# Editing an antibody Fv against a BppU N-terminal domain

An arginine, its long cationic side chain open to both salt bridging and aromatic packing, is the most distinctive residue of this site. It belongs to a BppU N-terminal domain-containing protein from Streptosporangiaceae. The binder is an antibody Fv, whose heavy (HC) and light (LC) variable domains are each numbered sequentially. All structures and binding effects described here come from computation rather than measurement.

Target: MAGIYRLKIDQGSTVKRALRWLRNGVPVDLTGAKARMEIRTSAGGTLLHRLDTINGGLVLGGTDGTIQILIPAAASTAWGTLQGVYDLEVIFPDETVTRLIQGTVAISAEVTTGE

Starting design: VH: DVQLQESGPSLVKPSQTLSLTCSVTGDSVTSDQWSWIRKFPGNRLEYMGFVRINGSTEYNPSLKSRISITRDTSKNQYYLDLNSVTTEDTATYYCANYEGLYWGQGTLVTVSA VL: DIVLTQSPATLSVTPGNSVSLSCRASQSVSDYLHWYQQKSHESPRLLIKYAKSLASGIPSRFSGSGSGTDFTLSINSVETEDFGMYFCQQSHSKIPTFGGGTKLEIK

In silico complex, binder last:
């Protein structure tokens, strides 16, 4: 079942997050798989950003079971200070779709306010 | 505000290597994915390739034996090298981020003897 | 090789009227279809991403629709600054491809 994880993003920072998917202590083989992650204002709401294995926002590690999440600094600069929702789905070569993680995303403005 | 600027030769002879530089200001070259795109005479656009945040590259299969895209974080630049050019490589070359939000002004490169 | 076919090649319109530009893909690209404007001597400008999402700073008179193989860019009440070239681009394949463009010109 999908894990629930709150994603915190510092606005204007590059996001580099890595996870490894294990089943019974064994890395899941992601060879030939695809992945997609959408960040939206709400379920069914405005698309803020899409990461996938096509655009390079998600990078899969094959037999290592790793998934890198890569978000450009410029992407979160445009979002402003908000909360949203996301999910991350893996699509296997047999077309099985597994929602690996989902949750909320919070954009944290860095404290650059004056005195 | 992110700004991109192409630089390099405007004239290259056949069989030589075309080398272009994109200078990035307002963002780090490691904070985005960066592309090279060219526009041929007659308004045909071709996506040549890009470099990801993690440094890996993706190249157009029609160019993969001739193309190289690299980055230099100390100079905040990324580069196009296109080997063995012919007159068919005459085009306006653009640097851009992958999402297409930021573009350089473009530089015309003519391949001619 | 995903080929994008744009029609018409040229579209003449009187300012204030509305227009629709077509982009057809040789195979499904899902919603991985984007629209750009390019005026003479300028760089491309992103208008619509993922078929329907208006890019930041783009006027609401622009809108996109479609999925799969058939896509439309609509401009409601064309303004004089809207004349120029319009390109569709797919990002369903690892390397994007562009359509041949539609020239929007004053009637």
């Amino acid at each position: 079942m999908a894990g629930i994880y709150r994603l915190k993003i510092d606005q204007g920072s590059t996001v580099k997050r890595a996870l490894r998917w294990l089943r019974n202590g064994v890395p899941v083989d992601l060879t030939g798989a695809k992945a997609r992650m959408e960040i939206r204002t709400s379920a069914g709401g405005t698309l803020l950003h899409r990461l996938d294995t096509i655009n390079g926002g998600l990078v899969l590690g094959g037999t290592d079971g790793t998934i890198q999440i890569l978000i450009p600094a410029a992407a979160s600069t445009a979002w402003g200070t908000l909360q949203g929702v996301y999910d991350l789905e893996v699509i296997f070569p047999d077309e099985t779709v597994t929602r690996l993680i989902q949750g909320t995303v919070a954009i944290s403005a860095e404290v650059t306010t004056g005195e | 505000d992110v700004q991109l600027q192409e630089s390099g030769p405007s004239l290259v002879k056949p069989s030589q290597t075309l080398s272009l530089t994109c200078s990035v200001t307002g963002d780090s070259v490691t904070s985005d994915q960066w592309s090279w795109i060219r526009k041929f005479p007659g308004n045909r656009l071709e996506y040549m390739g890009f470099v990801r945040i993690n440094g890996s590259t993706e190249y157009n299969p029609s160019l993969k034996s001739r193309i190289s895209i690299t980055r230099d974080t100390s100079k905040n630049q990324y580069y196009l090298d296109l080997n063995s050019v012919t007159t068919e490589d005459t085009a306006t070359y653009y640097c851009a981020n992958y999402e297409g939000l930021y573009w350089g002004q473009g530089t015309l490169v003519t391949v001619s003897a | 090789d995903i080929v994008l076919t744009q029609s018409p090649a040229t579209l003449s319109v009187t300012p204030g009227n509305s227009v629709s530009l077509s982009c057809r893909a040789s195979q499904s690209v899902s919603d991985y279809l984007h629209w750009y404007q390019q005026k003479s001597h300028e760089s491309p400008r992103l208008l619509i991403k993922y078929a329907k999402s208006l890019a930041s700073g783009i006027p609401s008179r622009f809108s996109g629709s479609g999925s799969g193989t058939d896509f439309t860019l609509s401009i409601n009440s064309v303004e004089t600054e809207d004349f120029g070239m319009y390109f569709c681009q797919q990002s369903h394949s690892k390397i994007p491809t562009f359509g041949g463009g539609t020239k929007l010109e004053i009637k």

Initially, LC Asp31 forms a salt bridge with this arginine, Arg50, while LC Tyr32 and Tyr50 pack against it. The HC loops meet target Thr14, His49, Asn55, Leu70 and Pro72. Each step edits the best design so far and is compared with it. Binder residues carry HC or LC; unprefixed residues are the target's.

## Step 1: HC I53F/E99D, LC S56A/S91T

HC I53F/E99D with LC S56A/S91T is predicted to boost binding. In CDR-H2, HC Phe53 keeps the contacts with Leu70 and Pro72, plausibly covering this nonpolar patch better. LC Ala56 gains packing on Ala78. The shorter HC Asp99 loses the hydrogen bond to His49, and LC Thr91, like serine, only grazes Ile54. All four edits are carried forward and share the credit.

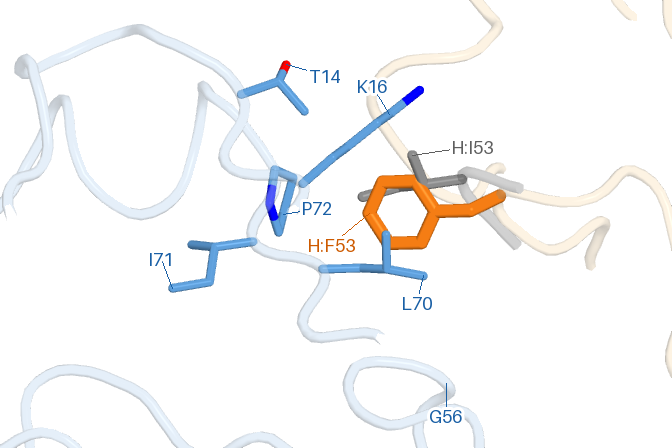
HC I53F near Leu70 and Pro72, with the old side chain gray, the new one orange and target residues blue. Throughout, dashed lines are the polar contacts of just the one model drawn; only those that persist from model to model count as bonds in the text.

## Step 2: LC D31L/Y50F/T91N

LC D31L/Y50F/T91N is predicted to be severely damaging, leaving no reliable binding mode. Leucine cannot replace the CDR-L1 salt bridge to Arg50, a likely cost. Phenylalanine strips the hydroxyl from the CDR-L2 ring that lay against Leu47 and Arg50, while LC Thr91 had little contact to lose.

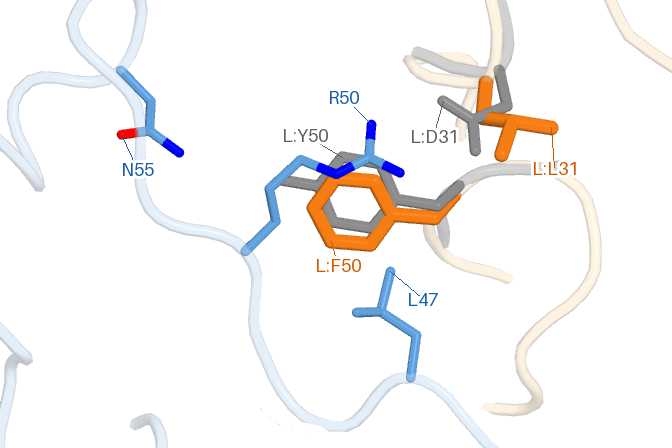
LC Y50F/D31L overlaid on the earlier pose, near Leu47, Arg50 and Asn55.

## Step 3: HC N97M/Y102H, LC Y32I/Y50R

Predicted binding falls sharply with HC N97M/Y102H and LC Y32I/Y50R, and no dependable pose emerges. Both rings against Arg50 disappear, along with LC Tyr32's hydrogen bond to Asp52, and the incoming arginine may repel the target's own. The HC edits alter CDR-H3 beside Ala74.

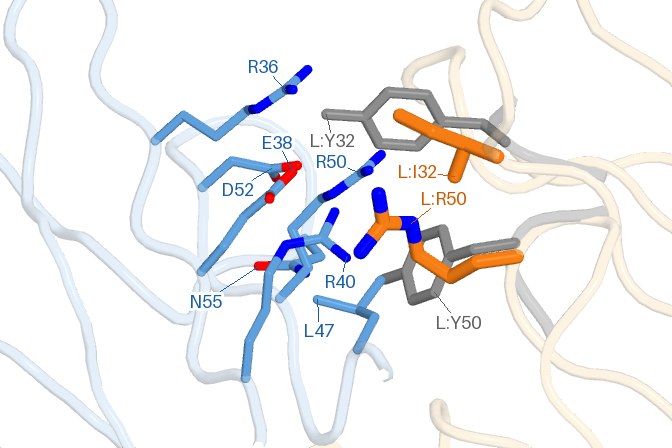
LC Y50R/Y32I overlaid on the earlier pose, near Leu47, Arg50 and Asp52.

## Step 4: HC T30I/F53Y/D99P, LC T91F

HC T30I/F53Y/D99P with LC T91F is predicted to be tolerated, without gain, and is not kept. HC Tyr53 retains Leu70 and trades Pro72 for Gly56, suggesting that either aromatic ring can serve. The other edited positions contact the target marginally at most. Elsewhere, HC Val2 gains Ala74 and LC Tyr32 stops packing on Arg50.

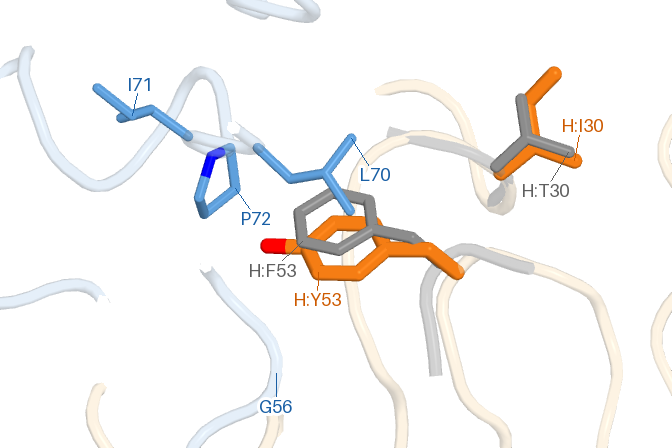
HC F53Y/T30I, with Gly56, Leu70 and Pro72.

## Step 5: HC L101S, LC K49V

The pairing of HC L101S and LC K49V is predicted to be advantageous, and both edits are kept. The contacts do not explain why. HC Ser101 gives up leucine's packing on Ala74, and LC Val49, in the framework, loses lysine's hydrogen bond to the Leu48 backbone. LC Ser53 takes over Leu47 from LC Tyr50, and LC Tyr32 no longer packs on Arg50.

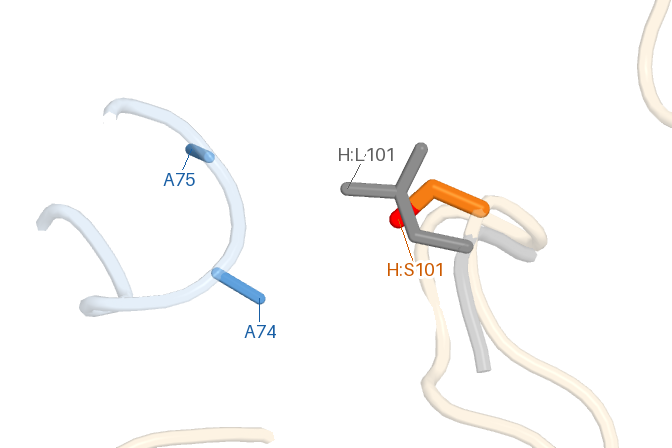
HC L101S beside Ala74 and Ala75.

## Step 6: HC F53Y, LC Y32F/Y50H

HC F53Y with LC Y32F/Y50H is predicted to diminish binding greatly, and the pose becomes uncertain. Because HC F53Y was tolerated in step 4, suspicion falls on the LC. Phenylalanine cannot make LC Tyr32's hydrogen bond to Asp52, and histidine is shorter than LC Tyr50, which packs on Arg50 and now bonds to Asn55.

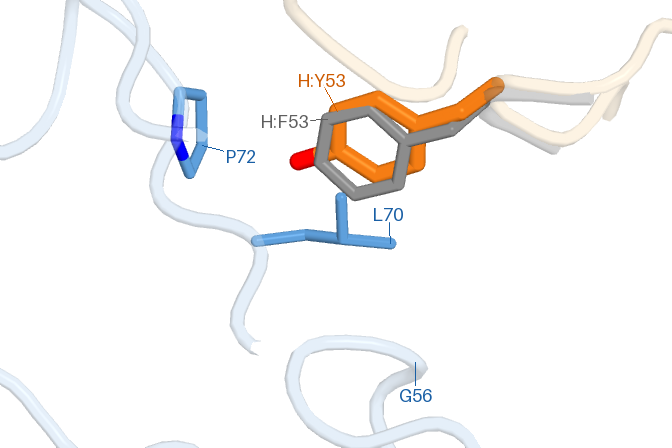
HC F53Y overlaid on the earlier pose, near Gly56, Leu70 and Pro72.

## Step 7: LC D31P/Y50F

For LC D31P/Y50F, the prediction is heavy damage, with no credible complex. Proline removes the charge paired with Arg50 and constrains the loop, while phenylalanine lacks the hydroxyl to bond with Asn55. Step 2 edited both positions too, so their effects remain inseparable.

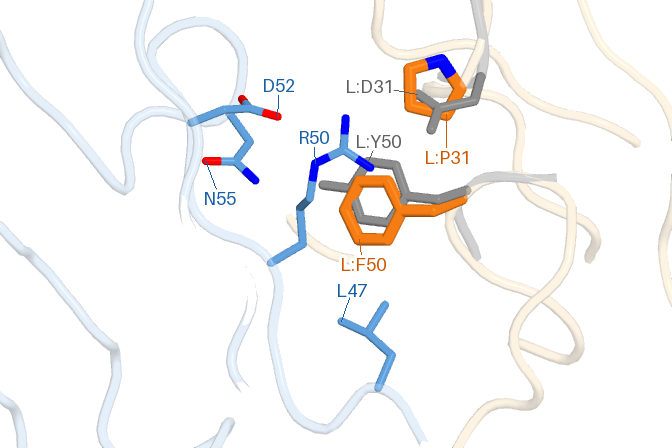
LC Y50F/D31P overlaid on the earlier pose, near Arg50 and Asn55.

## Step 8: HC Y98D, LC Y32F

HC Y98D with LC Y32F is predicted to be highly damaging, yielding no settled pose. A small carboxylate replaces the CDR-H3 ring lying on Asn55. LC Phe32 could still pack against Asp52 and Ile54, but offers no hydrogen bond. Either loss may contribute.

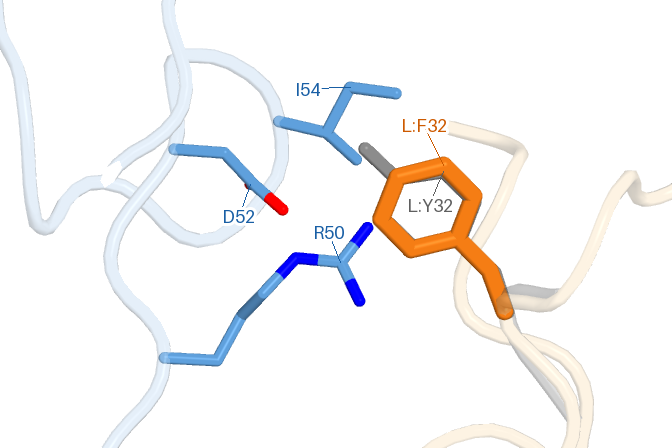
LC Y32F overlaid on the earlier pose, near Arg50, Asp52 and Ile54.

## Step 9: HC Y98F/Y102R, LC Y32L

A steep drop in binding is predicted for HC Y98F/Y102R with LC Y32L, whose placement is unreliable. The HC edits keep a ring for Asn55 but put a charge where tyrosine packed on nonpolar Ala74. LC Leu32 has neither ring nor hydroxyl for Asp52 and Ile54.

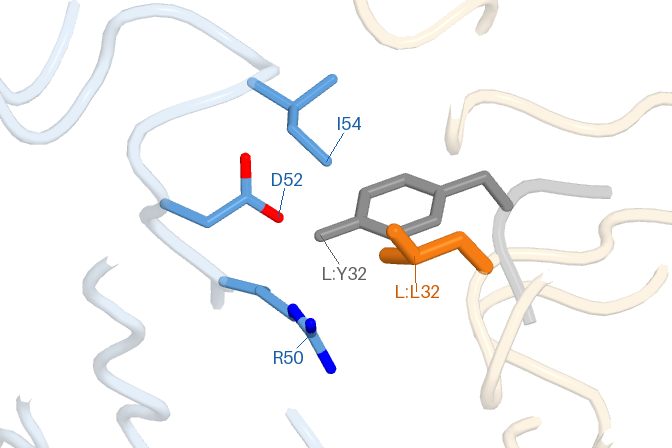
LC Y32L with Arg50, Asp52 and Ile54.

## Step 10: HC D32N/N97H/Y98H, LC S53D

HC D32N/N97H/Y98H with LC S53D is predicted to be tolerated, leaving the best design so far in place. HC Asn32 still packs on Pro72, so charge seems dispensable there, and HC His97 still brushes Ala74. HC His98 only skims Asn55. That loss may be offset as LC Asp53 forms a salt bridge with Arg40 and LC Tyr32 packs on and bonds to Arg50.

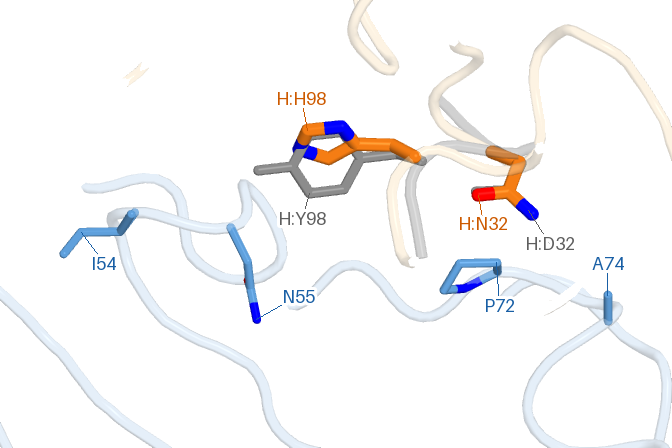
HC D32N/Y98H near Asn55 and Pro72.

## Step 11: HC S31G/Y98L/Y102K, LC D31N

Together, HC S31G/Y98L/Y102K and LC D31N are predicted to diminish binding drastically, with no trustworthy pose. Glycine removes the serine side chain at Thr14, where HC Ser31 made a hydrogen bond, and the rings on Asn55 and Ala74 both go. LC Asn31 keeps aspartate's shape without its charge for Arg50. No single loss can be blamed.

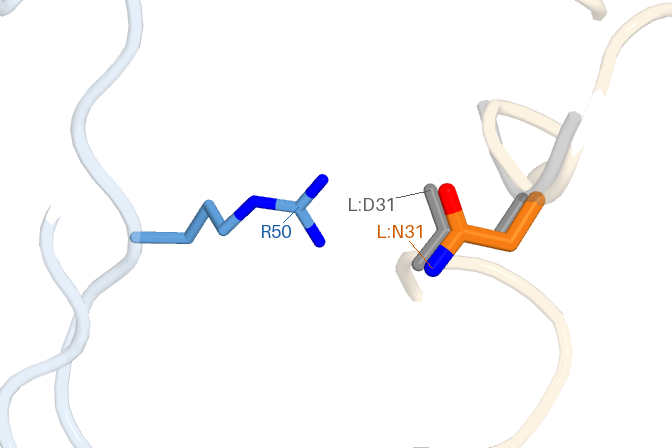
LC D31N overlaid on the earlier pose, beside Arg50.

## Step 12: HC D27G, LC S53R

HC D27G with LC S53R is predicted to be damaging, and the Fv adopts a different pose. HC Gly27 loses faint contacts with Thr14, Ala73 and Ala74. Whereas serine packed on Leu47, LC Arg53 forms salt bridges with Glu38 and Glu89 but lies near Arg36 and Arg99, whose repulsion may undercut those gains.

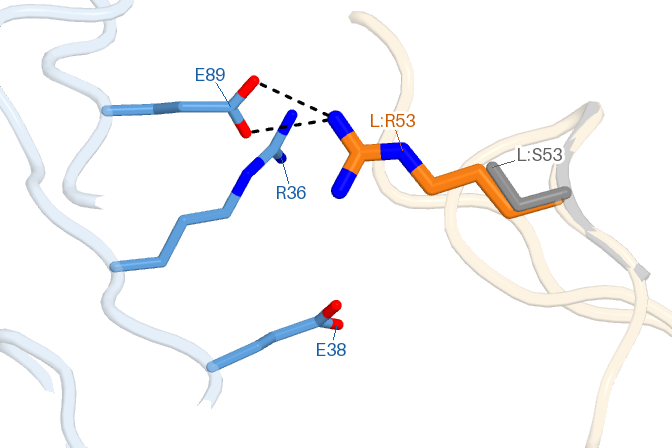
LC S53R near Arg36, Glu38 and Glu89, with the old binder overlaid on the new pose.

## Step 13: HC D32Y/N97W/Y102M, LC S53L

Severe damage is predicted for HC D32Y/N97W/Y102M with LC S53L, and the binding mode is unresolved. Bulky rings replace small residues beside Pro72 and Ala74 and may crowd that surface. Methionine also removes the ring on Ala74, and leucine enlarges the side chain facing Leu47.

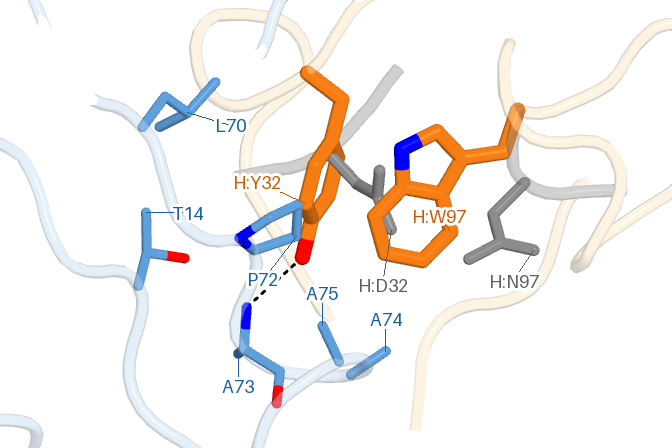
HC D32Y/N97W near Pro72, Ala73 and Ala74.

## Step 14: LC D31E/V49K/L54S

LC D31E/V49K/L54S is predicted to boost binding greatly, and all three edits are carried forward. The pose shifts: the longer LC Glu31 pairs with Arg40 instead of Arg50 and packs on Leu47. The restored LC Lys49 bonds to the Ala75 backbone, where valine had no stable contact, and LC Ser54 grazes Ala78.

LC Tyr32 leaves Asp52 to hydrogen-bond with Glu38 and Arg50. HC Arg52 bonds to the Ile54 backbone and joins HC Gln33 on Gly56, while HC Ser31 loses its bond to Thr14. The gain probably reflects this whole rearrangement.

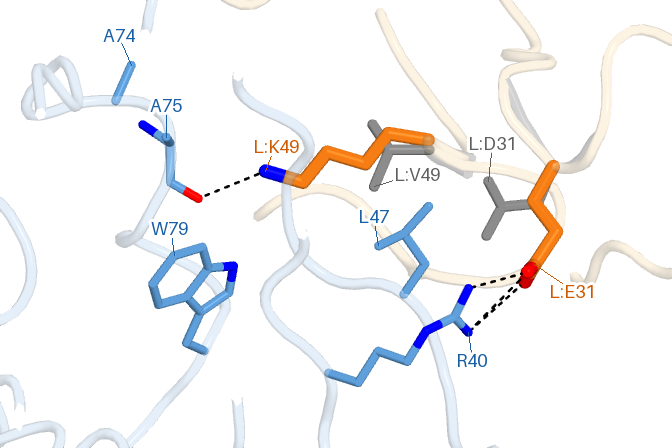
LC D31E/V49K near Arg40, Leu47 and Ala75, with the old binder overlaid on the new pose.

## Step 15: HC Y102F, LC E31D/Y32W

HC Y102F with LC E31D/Y32W is predicted to diminish binding. HC Phe102 still packs on Ala74, so the LC is the likelier cause. The shorter LC Asp31 holds Arg40 but loses Leu47. LC Trp32 packs on Arg50 yet lacks tyrosine's hydrogen bonds and its Leu47 contact.

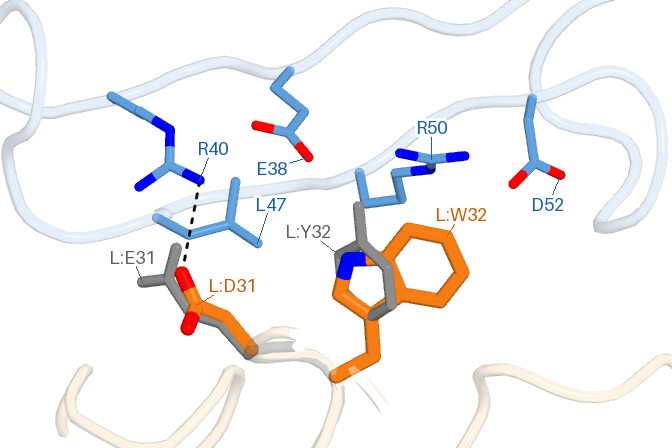
LC Y32W/E31D near Glu38, Arg40, Leu47 and Arg50.

## Step 16: HC F53V, LC K49F

The combination of HC F53V and LC K49F is predicted to be strongly damaging. The small HC Val53 reaches Leu70 but not Pro72, and LC Phe49 exchanges the Ala75 backbone bond for packing on Ala78. A new bond from LC Ser53 to the Leu47 backbone apparently does not compensate.

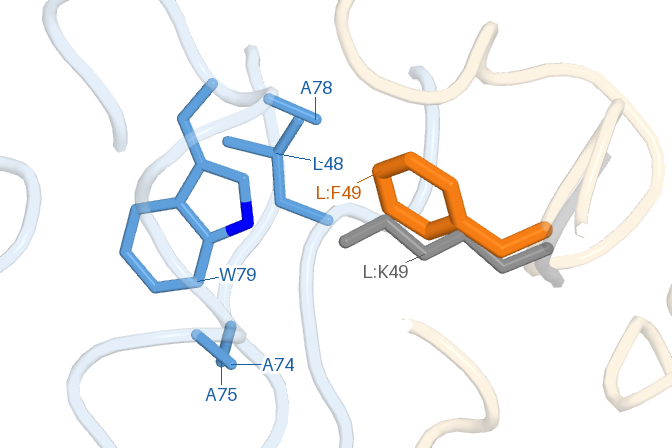
LC K49F near Ala75 and Ala78.

## Step 17: HC F50Y/N97I/Y102F, LC Y50N

HC F50Y/N97I/Y102F with LC Y50N is predicted to diminish binding severely, leaving no convincing pose. LC Tyr50 now spans Leu47 through Arg50 and bonds to the Arg50 backbone, coverage that asparagine is unlikely to match. The HC edits add a hydroxyl near Asn55 and alter two side chains by Ala74, and may also contribute.

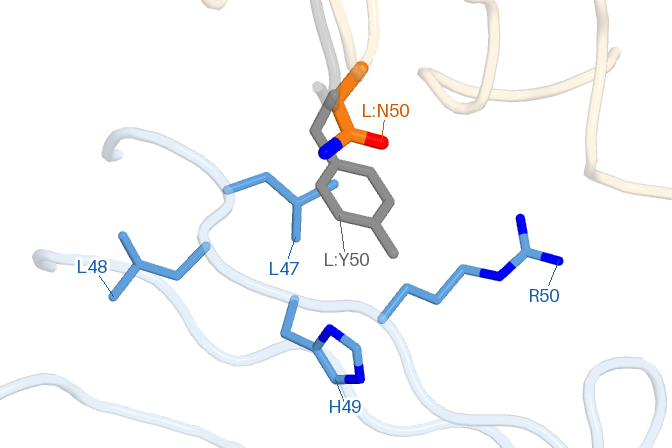
LC Y50N beside Leu47, Leu48, His49 and Arg50.

## Step 18: HC F53L/Y98E, LC Y32G

A large loss of binding is predicted for HC F53L/Y98E with LC Y32G. HC Leu53 preserves both nonpolar contacts, but HC Glu98 leaves Asn55 and merely brushes His49 and Pro72. LC Gly32 loses all of tyrosine's contacts, and HC Gln33 releases Asn55 and Gly56. The missing tyrosines are the probable cause.

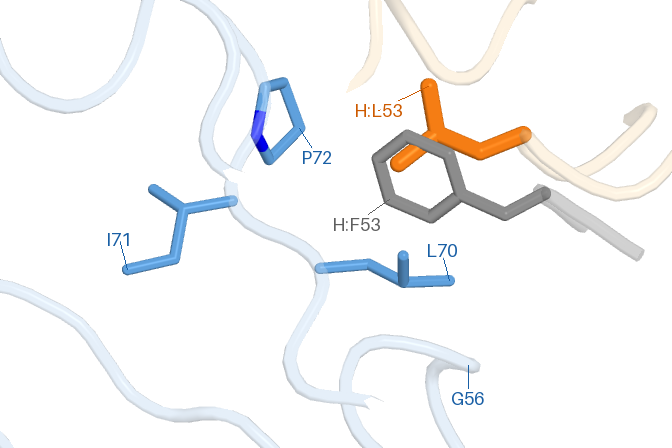
HC F53L near Leu70 and Pro72.

## What the target asks of a binder

The overall best design comes from step 14 and carries HC I53F/E99D/L101S and LC D31E/L54S/S56A/S91T. Its interface is confidently modelled, and its predicted binding far exceeds that of the start.

Final design: VH: DVQLQESGPSLVKPSQTLSLTCSVTGDSVTSDQWSWIRKFPGNRLEYMGFVRFNGSTEYNPSLKSRISITRDTSKNQYYLDLNSVTTEDTATYYCANYDGSYWGQGTLVTVSA VL: DIVLTQSPATLSVTPGNSVSLSCRASQSVSEYLHWYQQKSHESPRLLIKYAKSSAAGIPSRFSGSGSGTDFTLSINSVETEDFGMYFCQQTHSKIPTFGGGTKLEIK

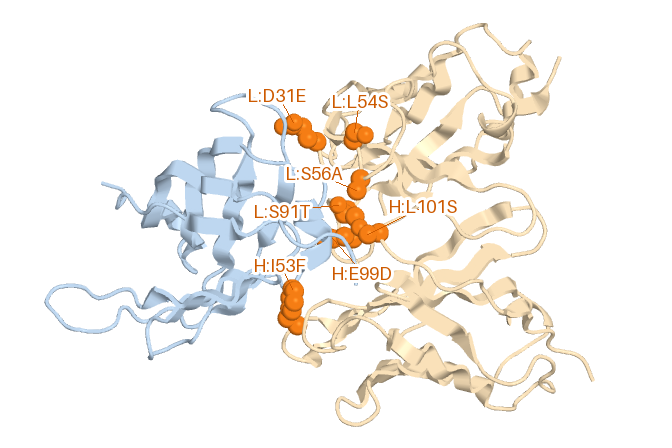
The final complex, with the target pale blue, the binder pale orange and side chains differing from the start as orange spheres.

The predictions favor tyrosines at LC 32 and 50, combining ring packing with hydrogen bonds around Leu47, Arg50 and Glu38. LC 31 suits an acid, preferably glutamate, which reaches both Arg40 and Leu47. Every variant that replaced either tyrosine or removed that charge fared worse, although always alongside other edits. In the final pose, LC Lys49 supplies a bond to the Ala75 backbone, and the small LC Ala56 fits against Thr77 and Ala78.

On the HC, the predictions favor a large nonpolar side chain at 53, over Leu70 and Pro72, and aromatic rings at 98 and 102, against Asn55 and Ala74. HC Phe50 also packs on Asn55, while HC Gln33 and Arg52 hydrogen-bond to the backbone of that loop. They argue against extra positive charge at LC 50 or 53, near the target's arginines, against bulky rings at HC 32 and 97 together, and against trading the LC's hydrogen bonds for packing alone.